Mutating a minibinder against a Nudix hydrolase domain-containing protein

Target sequence: MSNQLTDKVKFVQKVALIHEDKVLILKRSNDSQSRPGAWDLPGGNTEWPDLTQPTGNSHTADIVREVEEETGLKINPEKFNDQSLVLFYTFFEPDIQRYSFNCGWRVLLSNDFDPNSIVISNEHTDQVWISLTELDQYDFGEPIGTYIKTIIRNALQRK

Starting binder sequence: MSFFKAIFSSKDVNFYEIFEIILKILALILAEEKEKNPEKFEKVKEQILRSGESFANFFIDLQKDEEEKEAIKELLDKFKRYVNADDFEEFIKQ

The two are predicted to dock like this:
């Protein structure tokens, strides 16, 4: 069952976790419905509230939960703010007639963070920390995954 | 092919402008649904109104300035009025 807002719209959040000028990327499972085996950032489709319940803001809570589930990292929700938003991008998927609203976050990890502490979930099969110069060596599943490279570029180039 | 390739990568985030773009895309989706799938239109309309509310709450929580939060609320109220009146094209022109 899809967790999109409607069968016509989804909202996706992705996080560029940065440590010492490198970003964490995760390899999607070969069983994934979208972009199987392609590289990705932590995050995904946000869960929309039940239409029978009052509407609130669950998007920040969703991305904190997604990052913890996919990497084992507990990110302070305050890290998701007006200064950390590095991309808002929309595109249309004509094969399935669906709009995607996508935002990308930049989160700087502390200098004493241990990059070997990442624990990936069953949704992914591999992890790697890459620099900006390595970005074009990895396949993010074009054309759908093109915005993920843009998030990474924007996040690593921001000072 | 994509219309509304709204790209936002500057250091100066304007949440009102982002929200306005989202609402215009939602209005366009609903206008297309009315034309192409009139039997589903009322359900999609309800979902689109809830989507607008959810995004408003998201951007309000990100916005620091109370005046800007109120502007986001007013834009949502305007969107809801236009959508409930089936005036999608007029909202998009705003």
């Amino acid at each position: 069952m899809s967790n999109q807002l409607t069968d016509k719209v989804k909202f996706v959040q992705k996080v560029a976790l940065i440590h010492e000028d490198k970003v964490l990327i995760l390899k999607r499972s070969n069983d994934s419905q979208s972009r199987p085996g392609a590289w990705d950032l932590p995050g995904g489709n946000t869960e929309w509230p039940d239409l029978t319940q009052p509407t609130g803001n669950s998007h920040t809570a969703d991305i904190v939960r997604e990052v913890e589930e996919e990497t084992g990292l507990k990110i302070n929700p305050e890290k998701f703010n007006d200064q950390s938003l590095v991309l808002f991008y929309t595109f249309f998927e004509p094969d399935i007639q669906r709009y995607s609203f996508n935002c990308g976050w930049r989160v700087l990890l502390s200098n004493d963070f241990d990059p070997n502490s990442i624990v990936i979930s069953n949704e992914h099969t591999d992890q790697v920390w890459i620099s900006l110069t390595e970005l074009d060596q990895y396949d993010f599943g074009e054309p759908i995954g093109t915005y993920i490279k843009t998030i990474i570029r924007n996040a690593l180039q921001r000072k | 092919m994509s219309f509304f390739k709204a790209i936002f990568s500057s250091k100066d985030v304007n949440f009102y402008e982002i929200f306005e773009i989202i609402l215009k895309i939602l209005a366009l989706i609903l206008a297309e649904e009315k034309e192409k799938n009139p039997e589903k239109f009322e359900k999609v309309k309800e979902q689109i109104l809830r989507s607008g509310e959810s995004f408003a709450n998201f951007f309000i929580d990100l916005q620091k300035d109370e005046e800007e939060k109120e502007a986001i609320k007013e834009l949502l109220d305007k969107f809801k009025r236009y959508v409930n009146a089936d005036d999608f094209e007029e909202f998009i022109k705003q």

The site combines target strands (F11, F88, T90, Y99, F101, W105) with loops (W48 to N57, N81, D82) and helical H59. The 94-residue binder meets it with an N-terminal loop and two helices. All structures and effects on binding described here come from prediction, with no laboratory test behind them. Every mutation is in the binder, and each design is compared with the parent sequence, the best one up to that point.

Design 1. What does F8L do to a loop residue that rests against target L85 and F88 and shares a backbone hydrogen bond with F88?

Result: The modelled interface holds level, and the parent sequence stays. Leucine trades those contacts for packing against target L87, so a smaller hydrophobic side chain seems tolerable here.

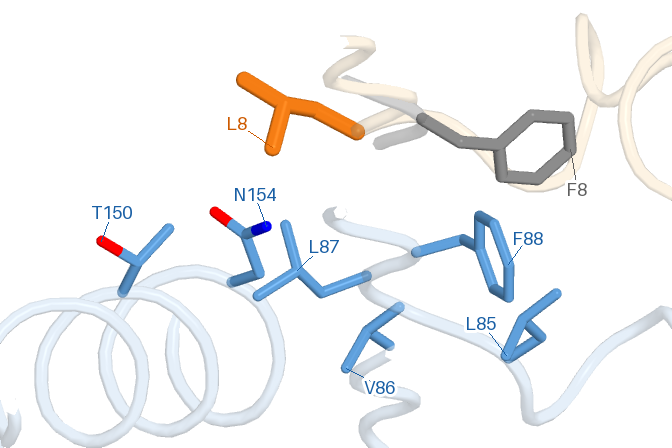
F8L near target L85, L87 and F88, with the old side chain gray, the new one orange and target residues blue. In every panel, a dashed line is a polar contact in that particular model; the discussion ignores those that don't recur across predictions.

Design 2. What follows from V44L in helix 2, where valine has no consistent contact with the target?

Result: The modelled interface improves greatly, and this becomes the parent sequence. The longer leucine reaches target K8, plausibly adding nonpolar contact at the edge of the site. The gain comes despite binder R50 and E53 losing hydrogen bonds to target T55.

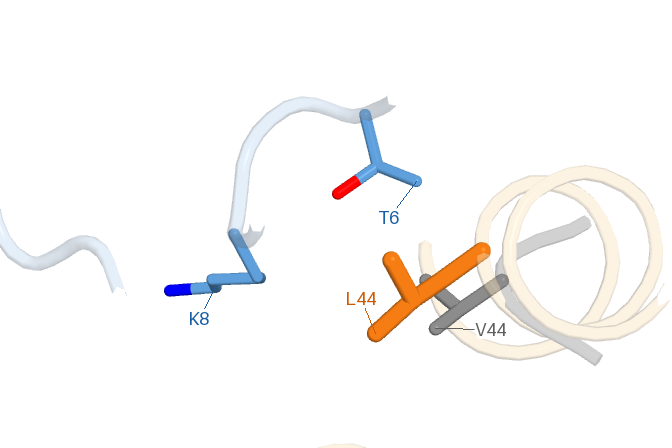
V44L beside target T6 and K8.

Design 3. How do I7L, S10A, E33D and R50K fare together? I7 grazes target L87 to Y89, S10 hydrogen-bonds to target R158, E33 forms a salt bridge with target K8, and R50 lies against target W48 and L51.

Result: The modelled interface deteriorates sharply, and the mutations are dropped. No reliable pose emerges, so new contacts cannot be described. Removing a hydroxyl and shortening two charged side chains may weaken several interactions at once.

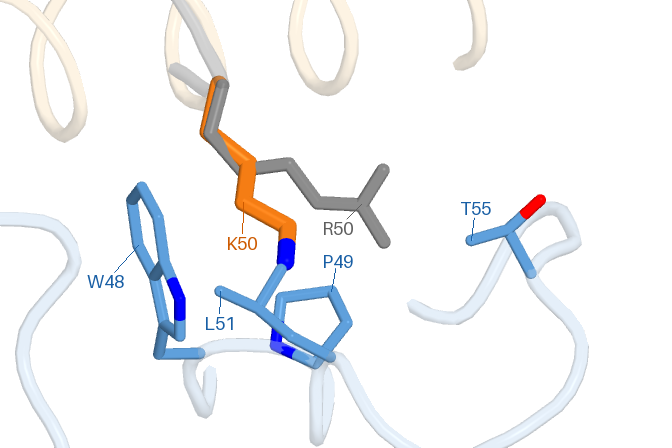
R50K, overlaid on the parent's pose, near target W48, P49, L51 and T55.

Design 4. What about S10W, I22F, Q47H and S54D? On the target, S10 hydrogen-bonds to R158, I22 packs against F88 and F101, Q47 touches T6, and S54 hydrogen-bonds to H59.

Result: The parent sequence stays, as the modelled interface deteriorates. The binder shifts: W10 skims target F88, F22 meets target V9 and F101, H47 meets target L51, and D54 hydrogen-bonds to target S58 and the G56 backbone. The added bulk may force the shift, but no single mutation can be blamed.

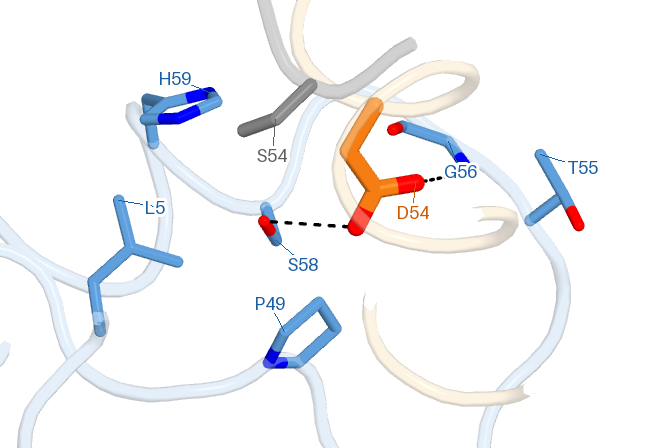
S54D among target T55, G56, S58 and H59.

Design 5. What happens with F3L and F59M, when loop residue F3 leans on target F92 and helix 2 residue F59 on target F88?

Result: The modelled interface deteriorates badly, and neither is kept. Both new side chains lack lasting target contact, and binder F58 loses target F88 and C103. At least one of the two rings probably supports the hydrophobic packing.

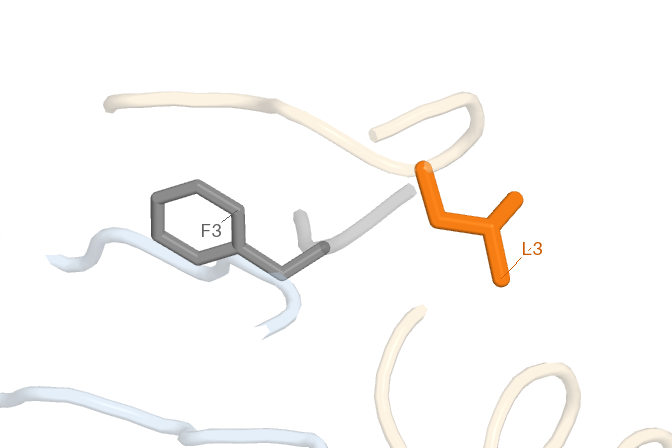
F3L, with the old binder overlaid on the new pose and no target residue near enough to draw.

Design 6. How does helix 2 respond to S51T and F58V? S51 brushes target L5, T6 and W48, while F58 sits among target F11, H59, F88, C103 and W105.

Result: A large deterioration of the modelled interface rules the pair out. T51 remains in faint contact, and V58 keeps only target H59. Valine is probably too short for this aromatic pocket, though S51T may contribute.

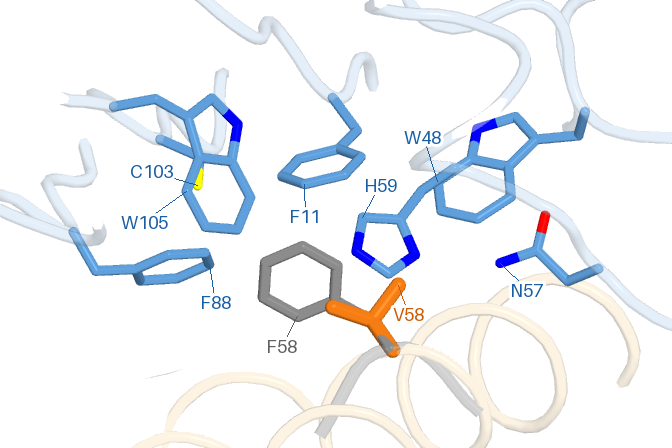
F58V near target F11, H59, F88, C103 and W105.

Design 7. What comes of F4I, K5E, S9E and I22V? In the loop, F4 grazes target T90, K5 target Y89 and T90, and S9 target R158. In helix 1, I22 packs against target F88 and F101.

Result: The modelled interface improves, and all four enter the parent sequence. I4 settles against target T90, V22 keeps both aromatic partners, and E5 and E9 only brush target Y89 and N154, respectively. A closer loop fit or the added negative charge could help, but the contributions cannot be separated.

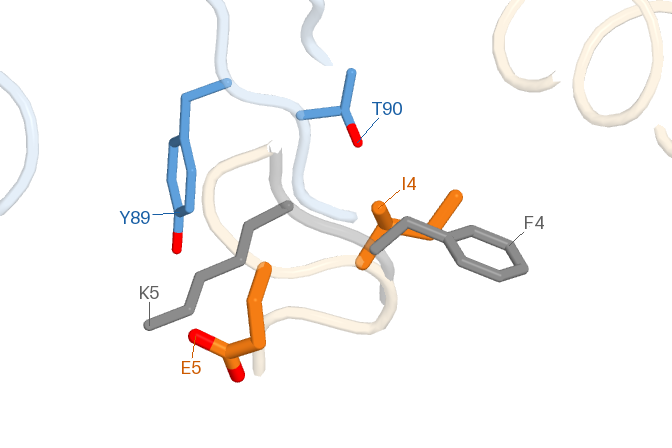
K5E and F4I beside target Y89 and T90.

Design 8. What is the effect of L26F and N57D? L26 in helix 1 touches target V9, and N57 in helix 2 hydrogen-bonds to the backbone of target G56.

Result: Both are carried forward, because the modelled interface improves. F26 reaches target L5, W48 and F101, D57 lies against target G56 and N57, and binder I4 gains a backbone hydrogen bond to target T90. The larger ring plausibly fills a hydrophobic space, although neither mutation is tested alone.

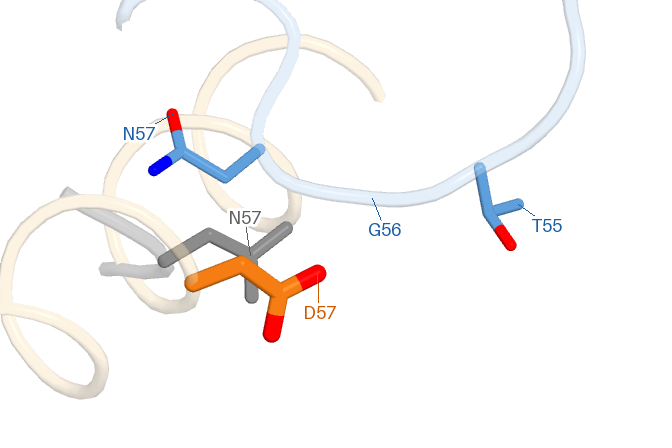
N57D beside target T55, G56 and N57.

Design 9. What does F55M do in helix 2, where the ring contacts target F11, W48, H59 and F101?

Result: The modelled interface deteriorates steeply, so F55 stays. Methionine retains only target W48 and F101, and the binder changes pose. A flexible chain apparently cannot replace a broad, rigid ring among these aromatic residues.

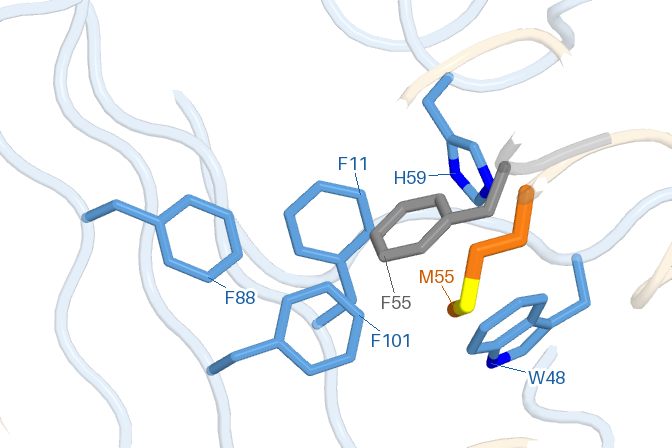
F55M among target F11, W48, H59 and F101.

Design 10. How do V22A, E33A, R50Y and S54G play out? V22 contacts target F88 and F101, and E33 pairs with target K8. R50 hydrogen-bonds to the backbone of target Q53 and P54, and S54 to target G56, S58 and H59.

Result: The set is discarded after the modelled interface deteriorates heavily. A22 loses target F88, A33 loses the salt bridge, and G54 merely skims target W48. Y50 finds backbone hydrogen bonds at target P49 and D50, which apparently cannot offset the combined losses.

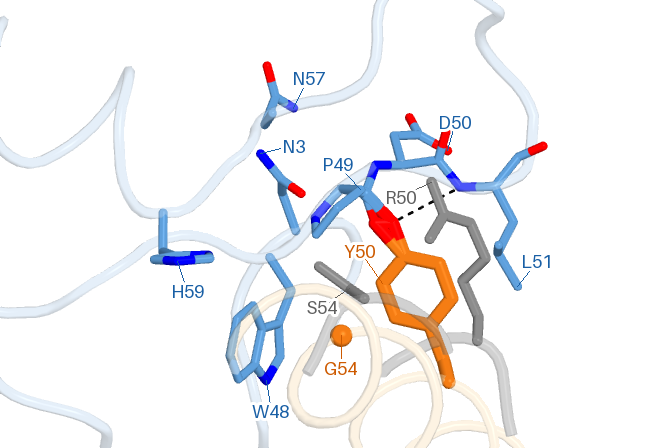
R50Y and S54G near target W48, P49, D50, L51 and H59.

Design 11. What about E5W, at a loop position in light contact with target Y89 and T90?

Result: The modelled interface deteriorates markedly, and E5 remains. Tryptophan only brushes the same residues and target F91, so contacts do not explain the drop. Lost charge or an exposed hydrophobic ring may be responsible.

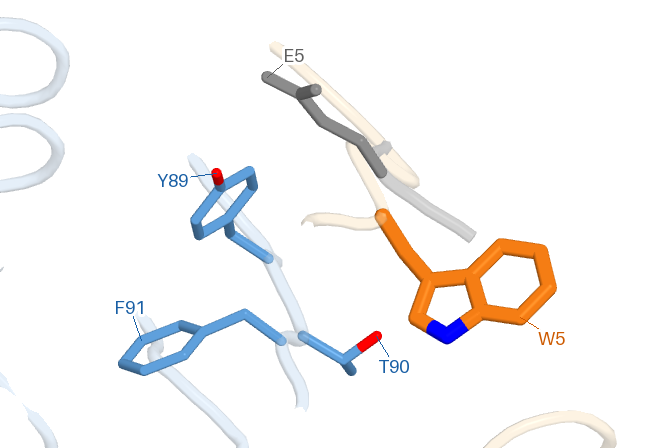
E5W near target Y89, T90 and F91.

Design 12. What follows from A27G in helix 1, where alanine has no steady partner on the target?

Result: Alanine is retained, since the modelled interface deteriorates. Glycine has no partner either, but hydrogen bonds from binder I4 to target T90 and binder S54 to target S58 disappear. Glycine tends to destabilize helices, which suggests an indirect effect.

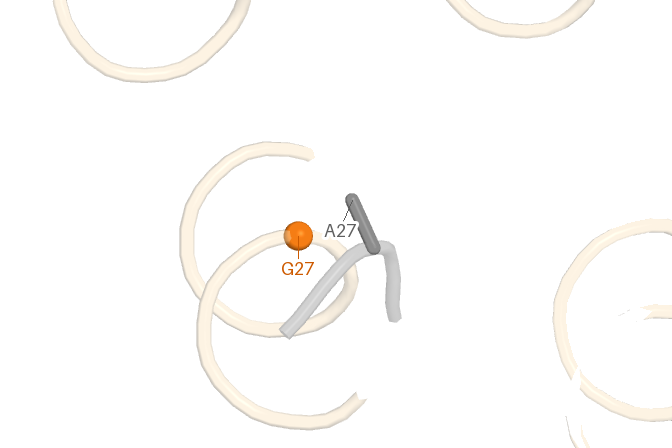
A27G, with no target residue near enough to draw.

Design 13. How do I18M and Q47E fare, given that I18 in helix 1 rests on target F88 and Q47 in helix 2 on target L51?

Result: The modelled interface is essentially unchanged, as is the parent sequence. M18 still covers target F88, and E47 moves to target T6. Methionine appears to supply comparable hydrophobic contact here.

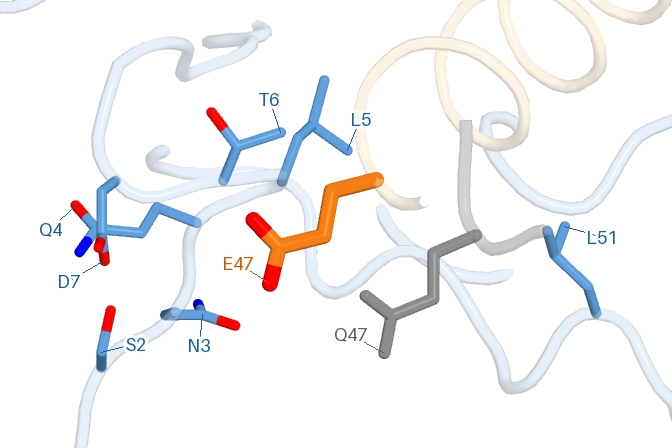
Q47E near target L5, T6 and L51.

Design 14. What does F58I do, replacing a ring that contacts target F11, N57, H59 and W105?

Result: The modelled interface deteriorates severely, and F58 stays. Like valine earlier, isoleucine touches only target H59. This time the mutation stands alone, strengthening the inference that the pocket needs a ring's size and shape.

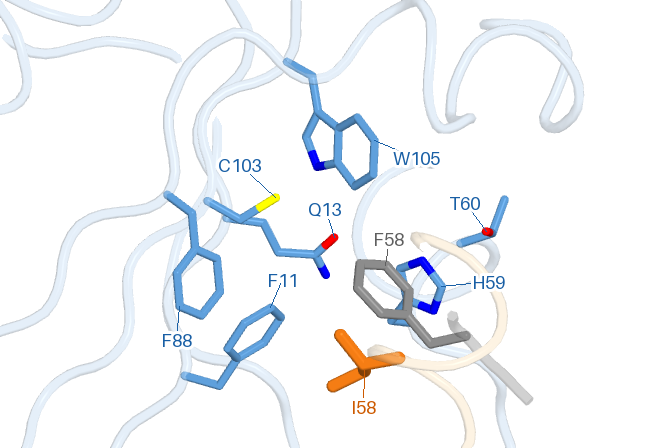
F58I near target F11, H59 and W105.

Design 15. What comes of F3Y, I7L, S51M and D57L? F3 now lacks regular target contact, I7 grazes target L87 and F88, S51 touches target W48, and D57 lies against target G56 and N57.

Result: The modelled interface neither improves nor deteriorates appreciably, so none is adopted. Y3 reaches target F92 and Y99, L7 packs against target L87 and Y89, M51 adds target L5, and L57 adds target T55. Losses elsewhere, including binder F55's contact with target H59, may cancel the extra packing.

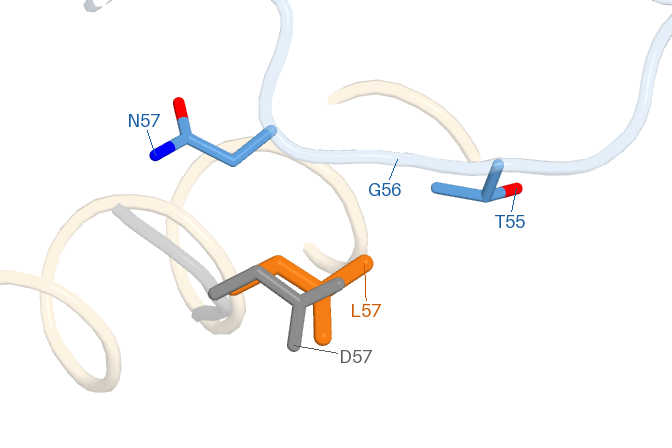
D57L beside target T55, G56 and N57.

Design 16. What happens with K43M in helix 2, where lysine makes no sustained target contact?

Result: The modelled interface stays about the same, and the parent sequence stands. Methionine also stays clear of the target, which probably explains the tolerance.

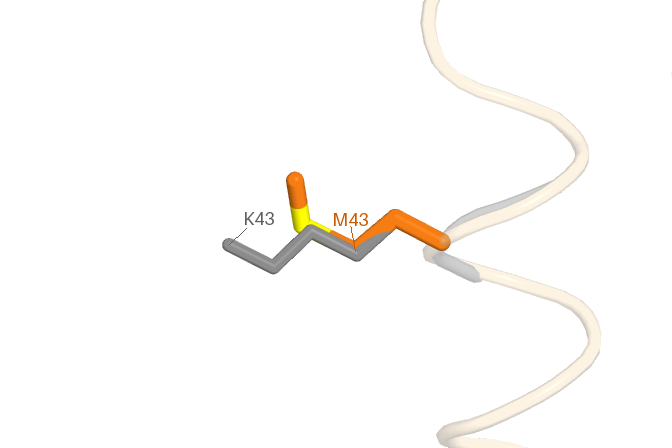
K43M, with the old binder overlaid on the new pose and no target residue near enough to draw.

Design 17. What is the effect of I4Y, V22I, F26L and D57N? I4 has a backbone hydrogen bond to target T90, V22 contacts target F88 and F101, F26 target L5, W48 and F101, and D57 target G56 and N57.

Result: The modelled interface deteriorates, and the mutations are set aside. I22 keeps its partners, but Y4, L26 and N57 in the binder make only glancing contacts. Losing the ring at 26 is a plausible cause, though it is not isolated.

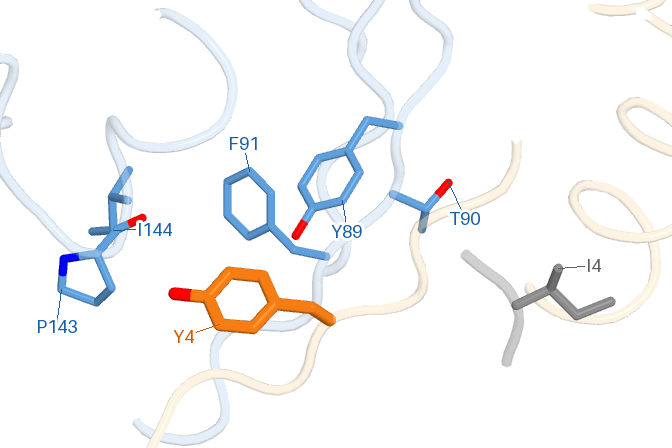
I4Y, with the old binder overlaid on the new pose, near target Y89, T90 and F91.

The best overall is design 8, which carries F4I, K5E, S9E, I22V, L26F, V44L and N57D. Its interface is confidently modelled and greatly improved over the start.

Final binder sequence: MSFIEAIFESKDVNFYEIFEIVLKIFALILAEEKEKNPEKFEKLKEQILRSGESFADFFIDLQKDEEEKEAIKELLDKFKRYVNADDFEEFIKQ

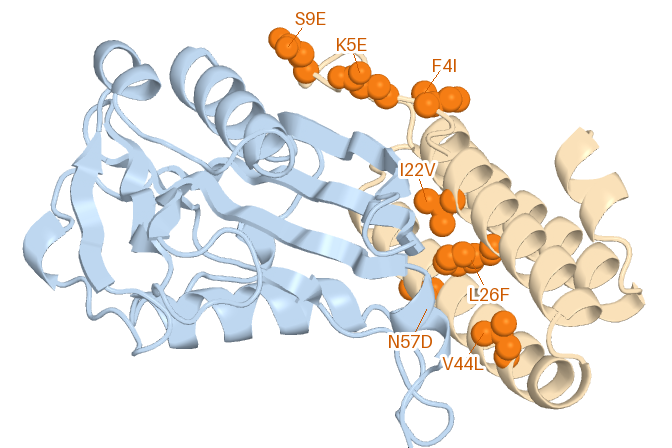
The final complex, with the target pale blue, the binder pale orange and side chains that differ from the start as orange spheres.

For this target, the predictions most clearly favor aromatic rings at binder positions 55 and 58, facing target F11, W48, H59, F101 and W105. Less directly, they favor phenylalanine at 26 and 59 and medium-sized hydrophobic residues at 18 and 22, covering target F88 and F101. Leucine is preferred to valine at 44, although its target contact does not persist in the final model.

Around this core, the predictions favor keeping binder E33 opposite target K8, and R50 and S54 hydrogen-bonded to the target stretch from Q53 to H59, though these are only ever mutated in groups. Positions 8 and 43 appear more forgiving. The predictions argue against methionine at 55, short branched side chains at 58, tryptophan in place of E5, and glycine at 27 in helix 1.